Client: What surface of the target does the binder cover?

Consultant: On this Streptococcus EsaB/YukD family protein, the antibody Fv covers a helix face and the neighbouring strands and loops, a hydrophobic patch bordered by charges. Nothing has been assayed, so every structure and effect on binding is a model's prediction.

Client: Here is the target: MDNYIDISIDFNDFLGRQLDLRVPRTMRFKEILTIVSESYGLHLTIENPTARIRETNELVFSTNDLSSFNDGILLLLETL

And the starting Fv: VH: EVQLVESGGGLVQPGGSLRLSCAASGFTISNKVMTWVRQAPGKGLEWIGYIFVEFDYAYYASWAKSRSTISRDTSKNTVYLQMGSLRAEDMAVYYCARIDFSYGWGMDAWGQGTTVTVSS VL: AIRMTQSPSSFSASTGDRVTITCQASESIDDYLSWYQQKPGKAPKLLIYYASSLQSGVPSRFSGSGSGTDFTLTISSLQPEDFATYYCAQGGNPQYPEAVFGGGTKVEIK

This is the structural model for those sequences.
């Protein structure tokens, strides 16, 4: 059974852009950012990324997946 | 039932090329990482590359990068491996495999493989 | 790219034996390590992912441990169906995106 989530990532001061993505729920956040950076040619150095969910103010750490969150969340990138 | 079926193997001449297909059934490849792995007779497993199907973006082993292309056709639920400048060392069974992230980056489903023989 | 050194390359064992296979990465790969089993003429089968997590349907006699550079696959009591070749593999690591298999360990009947 496929299990994915629709998200938006706001790269804030890092890139000044927002991307809308469909990703596997069980993929770790740092893995998501790595493939996004590579496939979109963003040239980001990704070490220990964190983001904050705009709607709930919860933190997402680099090794967290997104399995507990609702579709359509907006992730505000805080660290890389 | 999840199945992967490789095809397109056979006899090729040195300097020639191959084009292999991996047809998937029982799941949709769209949000998967699809992988090509080979195994020469009596040898170990060797990763060739994988493709993030949703992003149409492929990574390759350093040795394969200059002569290999992994592509997909989502309307046929199929991924492809093209490799040129074949040599005797390219004689192998070629497998495709799936990563669906239920088991991290584990290749949780594999095809039976297709055999490529390089003549002298 | 990461080098994966697997040892031993082969060994003989009897049913009931405790079997330990090791895998060493040339750089820290955190937990981005999987283990596979392969029998002659068959495709590999995933056993362990993220170094220590057991894939569904894999017997509990299989376990994985380690993090960083040193990893171990253990079979607590070898069964007749466990005579096979075992591979470790690094993959999905943001620091080292190129996947790499170890050289394999053949477990033979004594």
């Amino acid at each position: 059974m496929d299990n994915y989530i629709d998200i938006s990532i706001d790269f804030n001061d890092f890139l000044g852009r927002q991307l809308d993505l469909r990703v596997p729920r069980t993929m770790r956040f740092k893995e998501i950012l790595t493939i996004v950076s590579e496939s979109y040619g963003l040239h980001l150095t990704i070490e220990n990324p964190t983001a904050r969910i705009r709607e709930t103010n919860e933190l997402v750490f680099s090794t967290n997946d997104l399995s507990s969150f609702n579709d359509g969340i907006l992730l505000l990138l805080e660290t890389l | 039932e999840v199945q992967l079926v490789e095809s397109g193997g056979g006899l090729v001449q040195p300097g020639g090329s191959l084009r292999l297909s991996c047809a998937a059934s029982g799941f949709t490849i769209s949000n998967k990482v699809m992988t090509w792995v080979r195994q020469a007779p009596g040898k170990g497993l060797e990763w060739i590359g994988y493709i993030f199907v949703e992003f149409d973006y492929a990574y390759y082993a350093s040795w394969a990068k200059s002569r290999s292309t992994i592509s997909r056709d989502t309307s046929k639920n199929t991924v492809y491996l093209q490799m040129g400048s074949l040599r005797a060392e390219d004689m192998a069974v070629y497998y495709c495999a799936r990563i669906d992230f239920s088991y991290g980056w584990g290749m949780d489903a594999w095809g039976q493989g297709t055999t490529v023989t390089v003549s002298s | 790219a990461i080098r994966m050194t697997q040892s031993p390359s082969s060994f003989s064992a009897s049913t009931g034996d405790r079997v330990t296979i090791t895998c060493q990465a040339s750089e820290s790969i955190d937990d981005y390590l999987s283990w596979y089993q392969q029998k002659p003429g068959k495709a590999p089968k995933l056993l362990i992912y993220y170094a220590s997590s057991l894939q569904s349907g894999v017997p509990s006699r299989f376990s994985g441990s380690g993090s960083g550079t040193d990893f171990t696959l253990t079979i607590s009591s070898l069964q007749p169906e466990d005579f096979a070749t075992y591979y470790c593999a690094q993959g999905g690591n943001p620091q080292y995106p190129e996947a790499v298999f170890g050289g394999g360990t053949k477990v033979e009947i004594k």

Consultant: H: and L: mark the heavy and light chains, each numbered sequentially; unprefixed residues are the target's. Each mutant is built on the incumbent, the best design so far, and compared with it.

Client: I'm worried L:Pro94→Glu in CDR-L3 might wreck binding. Should I be?

Consultant: Yes, binding is predicted to worsen sharply. Proline rests against Lys30, Glu31 and Thr34, and the mutant has no reliable docking. Glutamate may loosen the loop and repel Glu31.

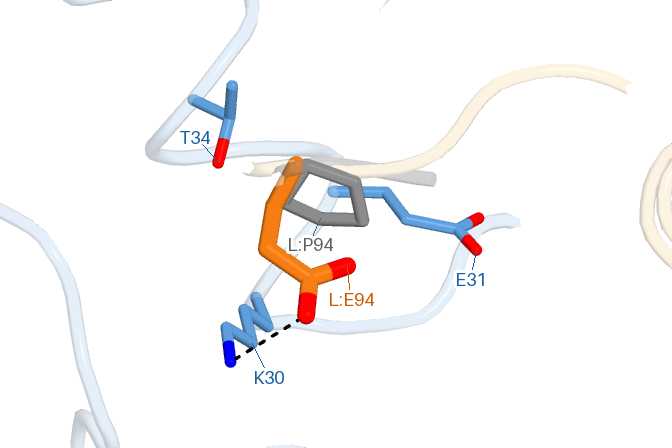
L:Pro94→Glu beside Lys30, Glu31 and Thr34, with the old side chain gray, the new one orange and target residues blue. Only one of the repeated predictions is pictured each time, with dashes for its possible hydrogen bonds; the text follows the consensus of the predictions, so the two can differ.

Client: Is H:Phe52→Tyr in CDR-H2 an improvement?

Consultant: No, it's a large predicted step backward, with the complex left uncertain. Phenylalanine lies against Met27 and Ile35, nonpolar neighbours that probably offer an added hydroxyl no partner.

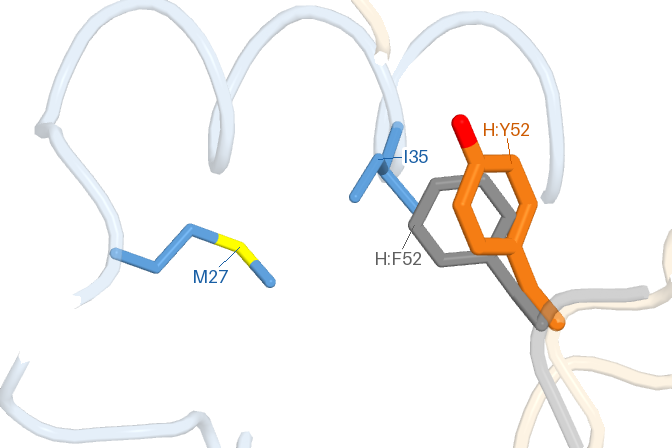
H:Phe52→Tyr near Met27 and Ile35.

Client: Sort L:Tyr50→Phe in CDR-L2: stronger binder, weaker binder or no change?

Consultant: Stronger, as predicted, and it becomes the incumbent. The ring stays against Arg28 but loses its hydrogen bond to Glu31. H:Tyr57 also loses its hydrogen bond to Glu38, H:Tyr59 leaves Glu38, and L:Tyr32 leaves Lys30. These losses don't explain the gain.

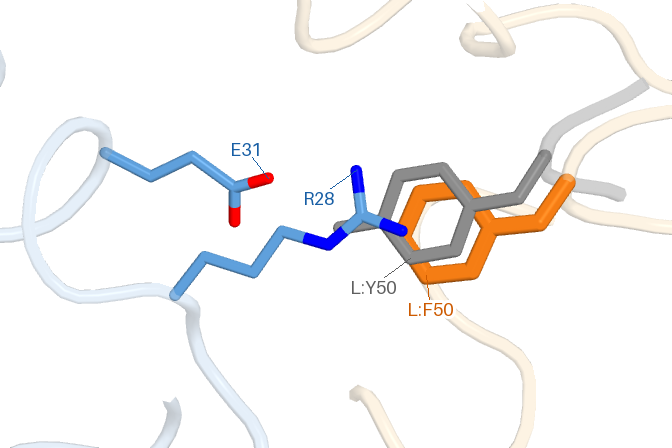
L:Tyr50→Phe near Arg28 and Glu31.

Client: Do H:Tyr50→Phe, H:Ser102→Val and L:Asp30→Gly together strengthen or weaken the complex?

Consultant: They weaken it greatly in the model, which cannot place the antibody reliably. H:Tyr50 in CDR-H2 only grazes Ile35, and H:Ser102 in CDR-H3 brushes Asn3 and Thr26. L:Asp30 in CDR-L1, initially paired with Lys30, has no lasting contact in the incumbent. This mutant alone can't assign blame.

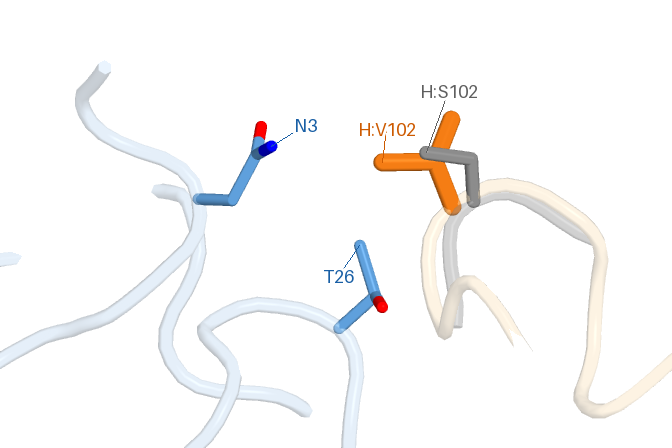
H:Ser102→Val near Asn3 and Thr26.

Client: Should I worry about combining L:Asp31→Gln, L:Phe50→Ser and L:Gly92→Thr?

Consultant: Yes, binding is expected to fall steeply, and no trustworthy pose emerges. Arg28 stands to lose both its salt bridge with L:Asp31 in CDR-L1 and the ring of L:Phe50. Threonine also adds bulk where L:Gly92 in CDR-L3 skims Glu31. Any of these could contribute.

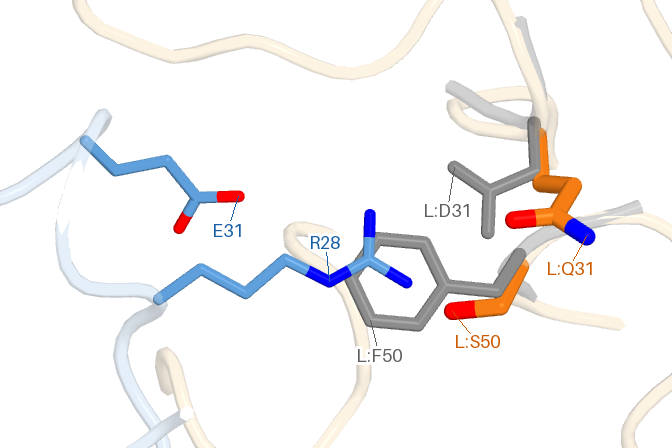
L:Phe50→Ser and L:Asp31→Gln overlaid on the earlier pose, near Arg28 and Glu31.

Client: Does H:Phe52→Ser with H:Phe101→Tyr and L:Pro94→Tyr beat the incumbent?

Consultant: No, it's predicted to be far worse, with no settled docking. H:Phe101 in CDR-H3 covers Pro24 and Met27 while its backbone hydrogen-bonds to Thr26. The mutant adds a hydroxyl there, removes the ring over Met27 and Ile35, and puts a bulky residue against the helix. Those effects can't be separated.

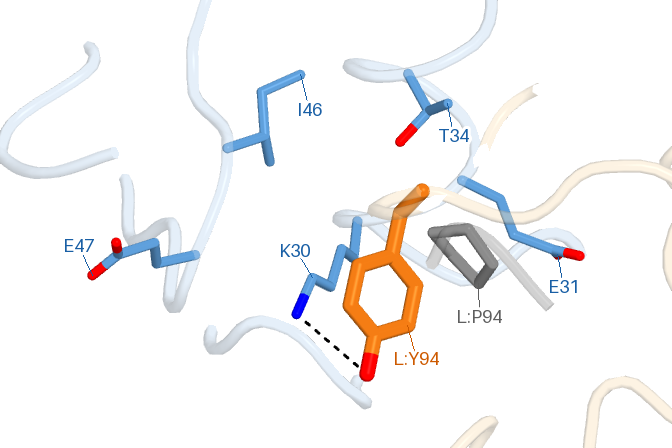
L:Pro94→Tyr with Lys30, Glu31, Thr34, Ile46 and Glu47.

Client: Where does H:Ser102→Val alone fall: stronger, weaker or unchanged?

Consultant: Much weaker, by prediction, and the pose becomes unreliable. Serine's slight contact with Asn3 and Thr26 hardly explains that, though branched valine might distort CDR-H3. This mutation could by itself account for the earlier triple mutant containing it.

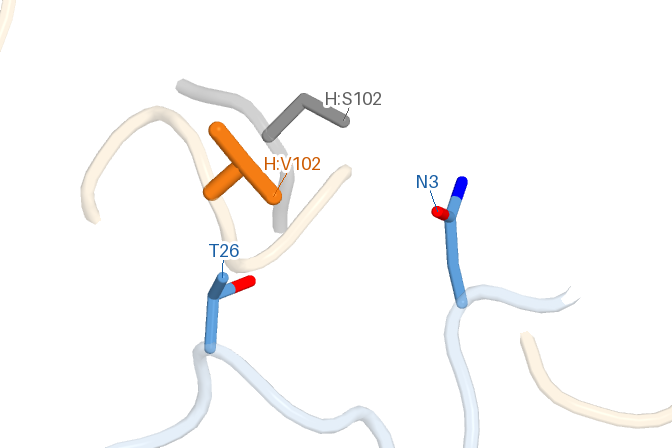
H:Ser102→Val overlaid on the earlier pose, near Asn3 and Thr26.

Client: What do H:Tyr57→Gln, H:Phe101→His and L:Phe50→Leu do to the complex?

Consultant: They weaken it severely in the model, leaving its geometry unresolved. H:Tyr57 in CDR-H2 lies along Glu38 and Ser39, H:Phe101 over Pro24 and Met27, and L:Phe50 against Arg28. Smaller or more polar replacements plausibly cover these surfaces less well, but none is isolated.

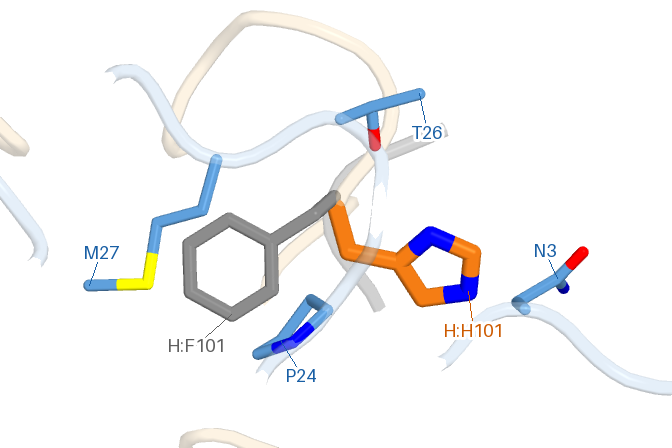
H:Phe101→His overlaid on the earlier pose, near Asn3, Pro24, Thr26 and Met27.

Client: Could H:Tyr50→Phe, L:Asp30→Gly and L:Phe50→Tyr together wreck binding?

Consultant: No, they're predicted to enhance it, and all pass into the new incumbent. The restored L:Tyr50 keeps the Arg28 contact and regains the hydrogen bond to Glu31. H:Phe50 still only grazes Ile35, and L:Gly30 has no lasting contact. Elsewhere, H:Asn31 reaches Arg22 and H:Tyr57 reaches Ile35. The fit may have shifted favorably, but no single mutation earns the credit, particularly as removing that same light-chain hydroxyl helped earlier.

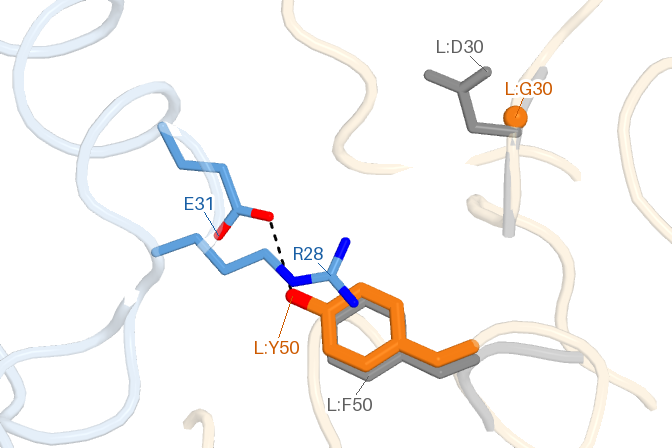
L:Phe50→Tyr and L:Asp30→Gly, with Arg28 and Glu31.

Client: Is H:Phe101→Ile an improvement on that?

Consultant: No, it's a major predicted setback, without a dependable pose. Isoleucine is hydrophobic too, so the flat ring's fit over Pro24 and Met27 seems to matter, perhaps also positioning the backbone for Thr26.

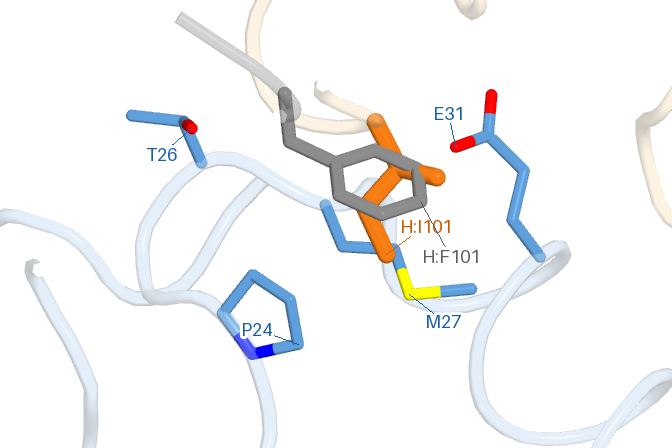
H:Phe101→Ile overlaid on the earlier pose, near Pro24, Thr26, Met27 and Glu31.

Client: And which bin for H:Phe101→Tyr alone: stronger, weaker or unchanged?

Consultant: Far weaker, according to the model, and again the docking is uncertain. Keeping the ring isn't enough. The site by Pro24 and Met27 appears sensitive to both shape and added polarity.

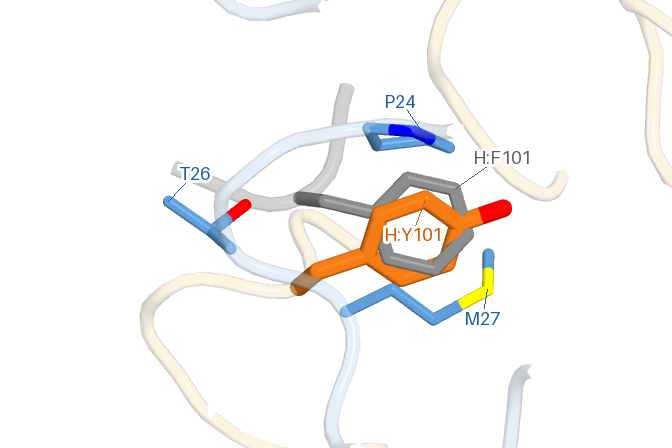
H:Phe101→Tyr near Pro24, Thr26 and Met27.

Client: Do H:Ser30→Asp, H:Phe101→Ile and L:Asp31→Thr strengthen or weaken the complex?

Consultant: They weaken it heavily in the prediction, and no clear pose forms. H:Ser30 in CDR-H1 has no regular contact, while threonine can't keep L:Asp31's salt bridge to Arg28. The isoleucine was already damaging alone, so this says little about the other mutations.

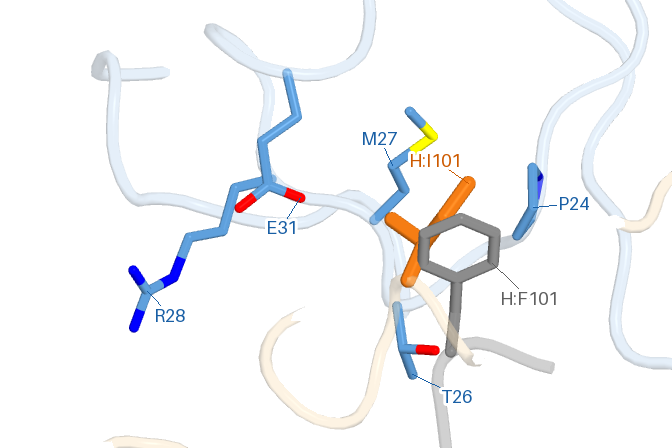
H:Phe101→Ile overlaid on the earlier pose, near Pro24, Thr26, Met27, Arg28 and Glu31.

Client: Should H:Lys32→Arg with H:Trp105→His and L:Gly92→Tyr worry me?

Consultant: Yes, expect much poorer binding, with no credible docking. H:Lys32 in CDR-H1 forms a salt bridge with Asp2, and arginine keeps the charge but changes its geometry. H:Trp105 in CDR-H3 covers Met27 and Glu31 and hydrogen-bonds to the latter. Histidine may cover too little, and tyrosine may crowd Glu31, but the cause stays open.

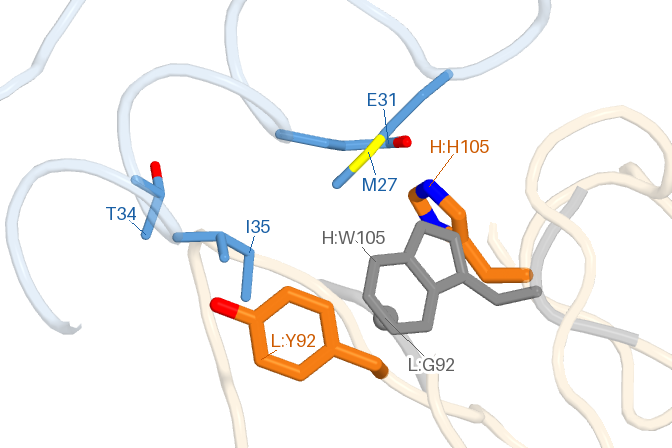
H:Trp105→His and L:Gly92→Tyr overlaid on the earlier pose, near Met27, Glu31, Thr34 and Ile35.

Client: Is H:Phe52→Tyr an improvement on the present incumbent?

Consultant: No, it's again predicted to be far worse, with the placement in doubt. Phenylalanine here touches Pro24 as well as Met27 and Ile35. The same result in both backgrounds suggests this nonpolar spot disfavors the hydroxyl.

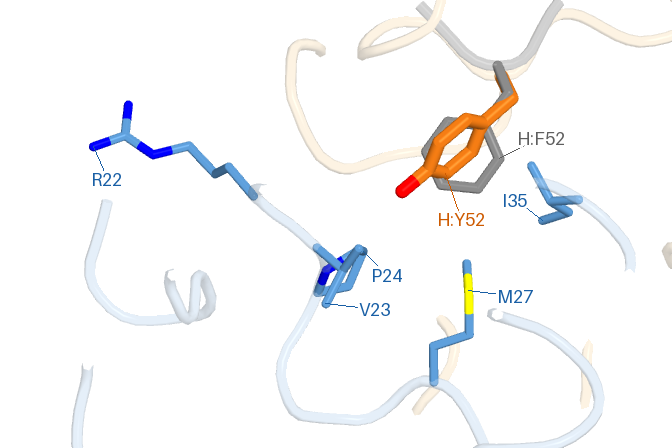
H:Phe52→Tyr with Arg22, Val23, Pro24, Met27 and Ile35.

Client: Sort H:Tyr57→Phe: stronger, weaker or no change?

Consultant: Much weaker, as computed. The ring stays along Glu38 and Ser39 but loses Ile35, and the H:Lys32 salt bridge to Asp2 disappears. The incumbent's tyrosine shows no hydrogen bond to the target, so its hydroxyl may help indirectly, by seating the antibody.

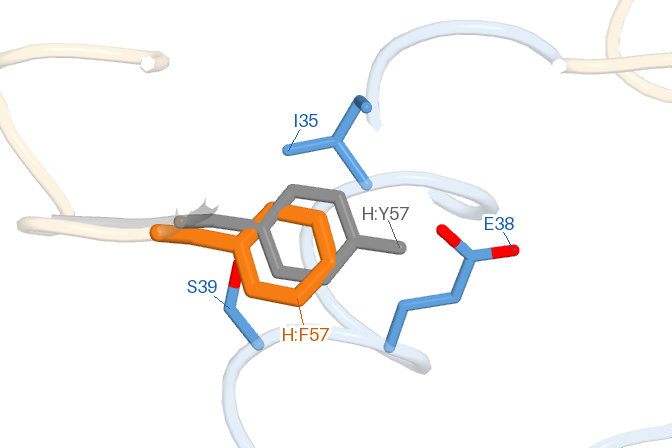
H:Tyr57→Phe near Ile35, Glu38 and Ser39.

Client: Does H:Asn31→Trp in CDR-H1 strengthen or weaken the complex?

Consultant: It weakens it greatly in the model. Asparagine touches Tyr4 and Arg22; tryptophan keeps those and adds Val23, Pro24 and a backbone hydrogen bond to Tyr4. L:Gln95 also meets Lys30. However, H:Phe52 loses Pro24, H:Phe55 loses Val36, L:Pro94 loses Lys30, and H:Asp100 comes near the like-charged Asp2. The local gain apparently disturbs the wider fit.

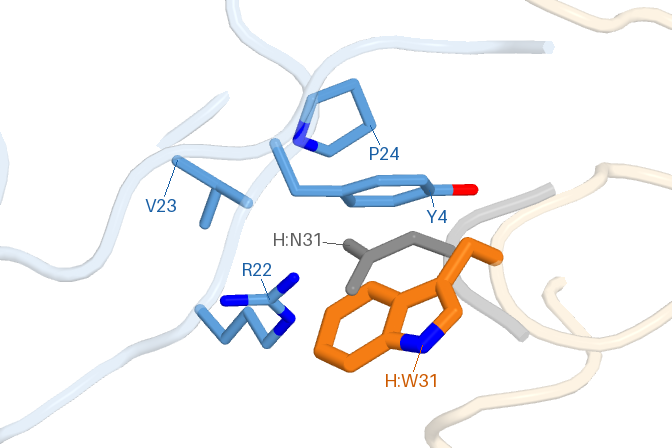
H:Asn31→Trp near Tyr4, Arg22, Val23 and Pro24.

Client: Might H:Phe55→Trp in CDR-H2 damage binding?

Consultant: Yes, the predicted loss is large. Phenylalanine nestles among Leu21, Ile35, Val36, Ser39 and Tyr40. Tryptophan keeps Ile35 and Val36 and adds Val23, but gives up the rest, suggesting it is too big to sit the same way. H:Asn31 loses Arg22 and H:Lys32 loses Asp2. New hydrogen bonds from H:Tyr57 to Glu38 and L:Tyr50 to Arg28 don't compensate.

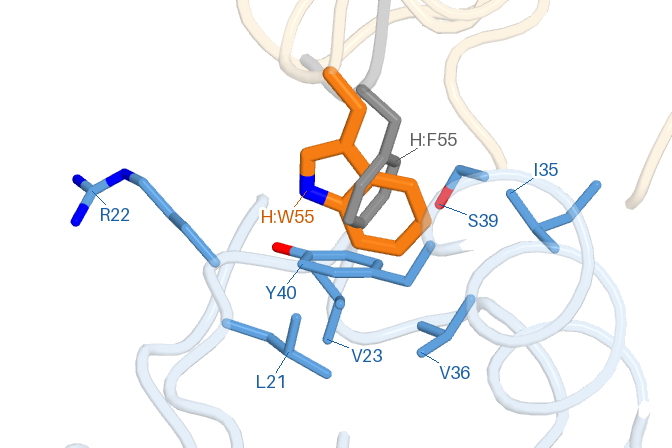
H:Phe55→Trp with Leu21, Arg22, Val23, Ile35, Val36, Ser39 and Tyr40.

Client: Is H:Asn31→Ile better than the incumbent?

Consultant: No, it's predicted to be far worse. Isoleucine keeps Tyr4, gains a backbone hydrogen bond to it, and trades Arg22 for Asp2. L:Gln95 takes over Lys30 from L:Pro94 and hydrogen-bonds to Thr34. As with tryptophan, a hydrophobic residue at this polar edge seems to shift the fit, though the contacts don't explain so large a drop.

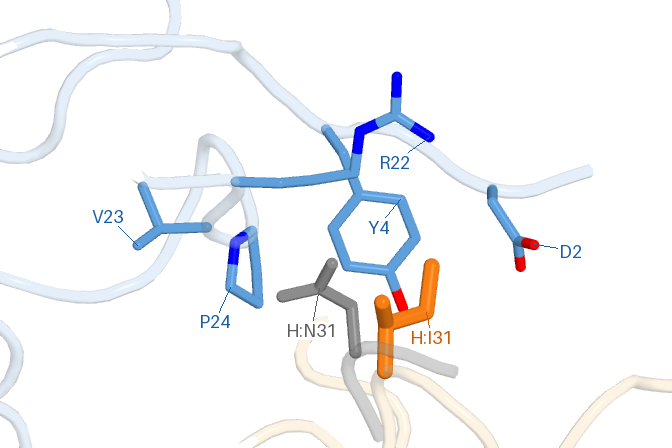
H:Asn31→Ile with Asp2, Tyr4, Arg22, Val23 and Pro24.

Client: Which design comes out best overall?

Consultant: The one differing from the start by H:Tyr50→Phe and L:Asp30→Gly, with L:Tyr50 restored. It is predicted to bind far better than the start, with a confidently modelled interface.

Its sequence: VH: EVQLVESGGGLVQPGGSLRLSCAASGFTISNKVMTWVRQAPGKGLEWIGFIFVEFDYAYYASWAKSRSTISRDTSKNTVYLQMGSLRAEDMAVYYCARIDFSYGWGMDAWGQGTTVTVSS VL: AIRMTQSPSSFSASTGDRVTITCQASESIGDYLSWYQQKPGKAPKLLIYYASSLQSGVPSRFSGSGSGTDFTLTISSLQPEDFATYYCAQGGNPQYPEAVFGGGTKVEIK

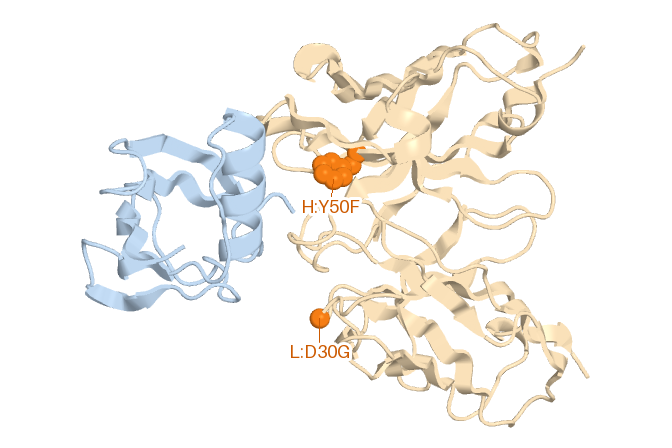
The whole final complex, with the target pale blue, the binder pale orange and side chains that differ from the start as orange spheres.

Client: So what does this target want from a binder?

Consultant: The predictions favor closely fitted phenylalanines on the hydrophobic patch: H:Phe52 over Pro24, Met27 and Ile35, H:Phe55 among Leu21, Ile35, Val36 and Tyr40, and H:Phe101 over Pro24 and Met27. Around them, they favor tyrosine at H:57, compact proline at L:94, and small polar residues at H:31 and H:102.

At the charged border, the best model pairs H:Lys32 with Asp2 and L:Asp31 with Arg28, while H:Trp105, L:Tyr32 and L:Tyr50 hydrogen-bond to Glu31. Those roles are less certain, since most were changed only in combination or not at all, and phenylalanine also serves at L:50.

The predictions argue against hydroxyls on the rings at H:52 and H:101, isoleucine at H:101, a larger ring at H:55, an acid at L:94, valine at H:102 and bulky hydrophobes at H:31. They favor preserving the whole fit over adding local contacts.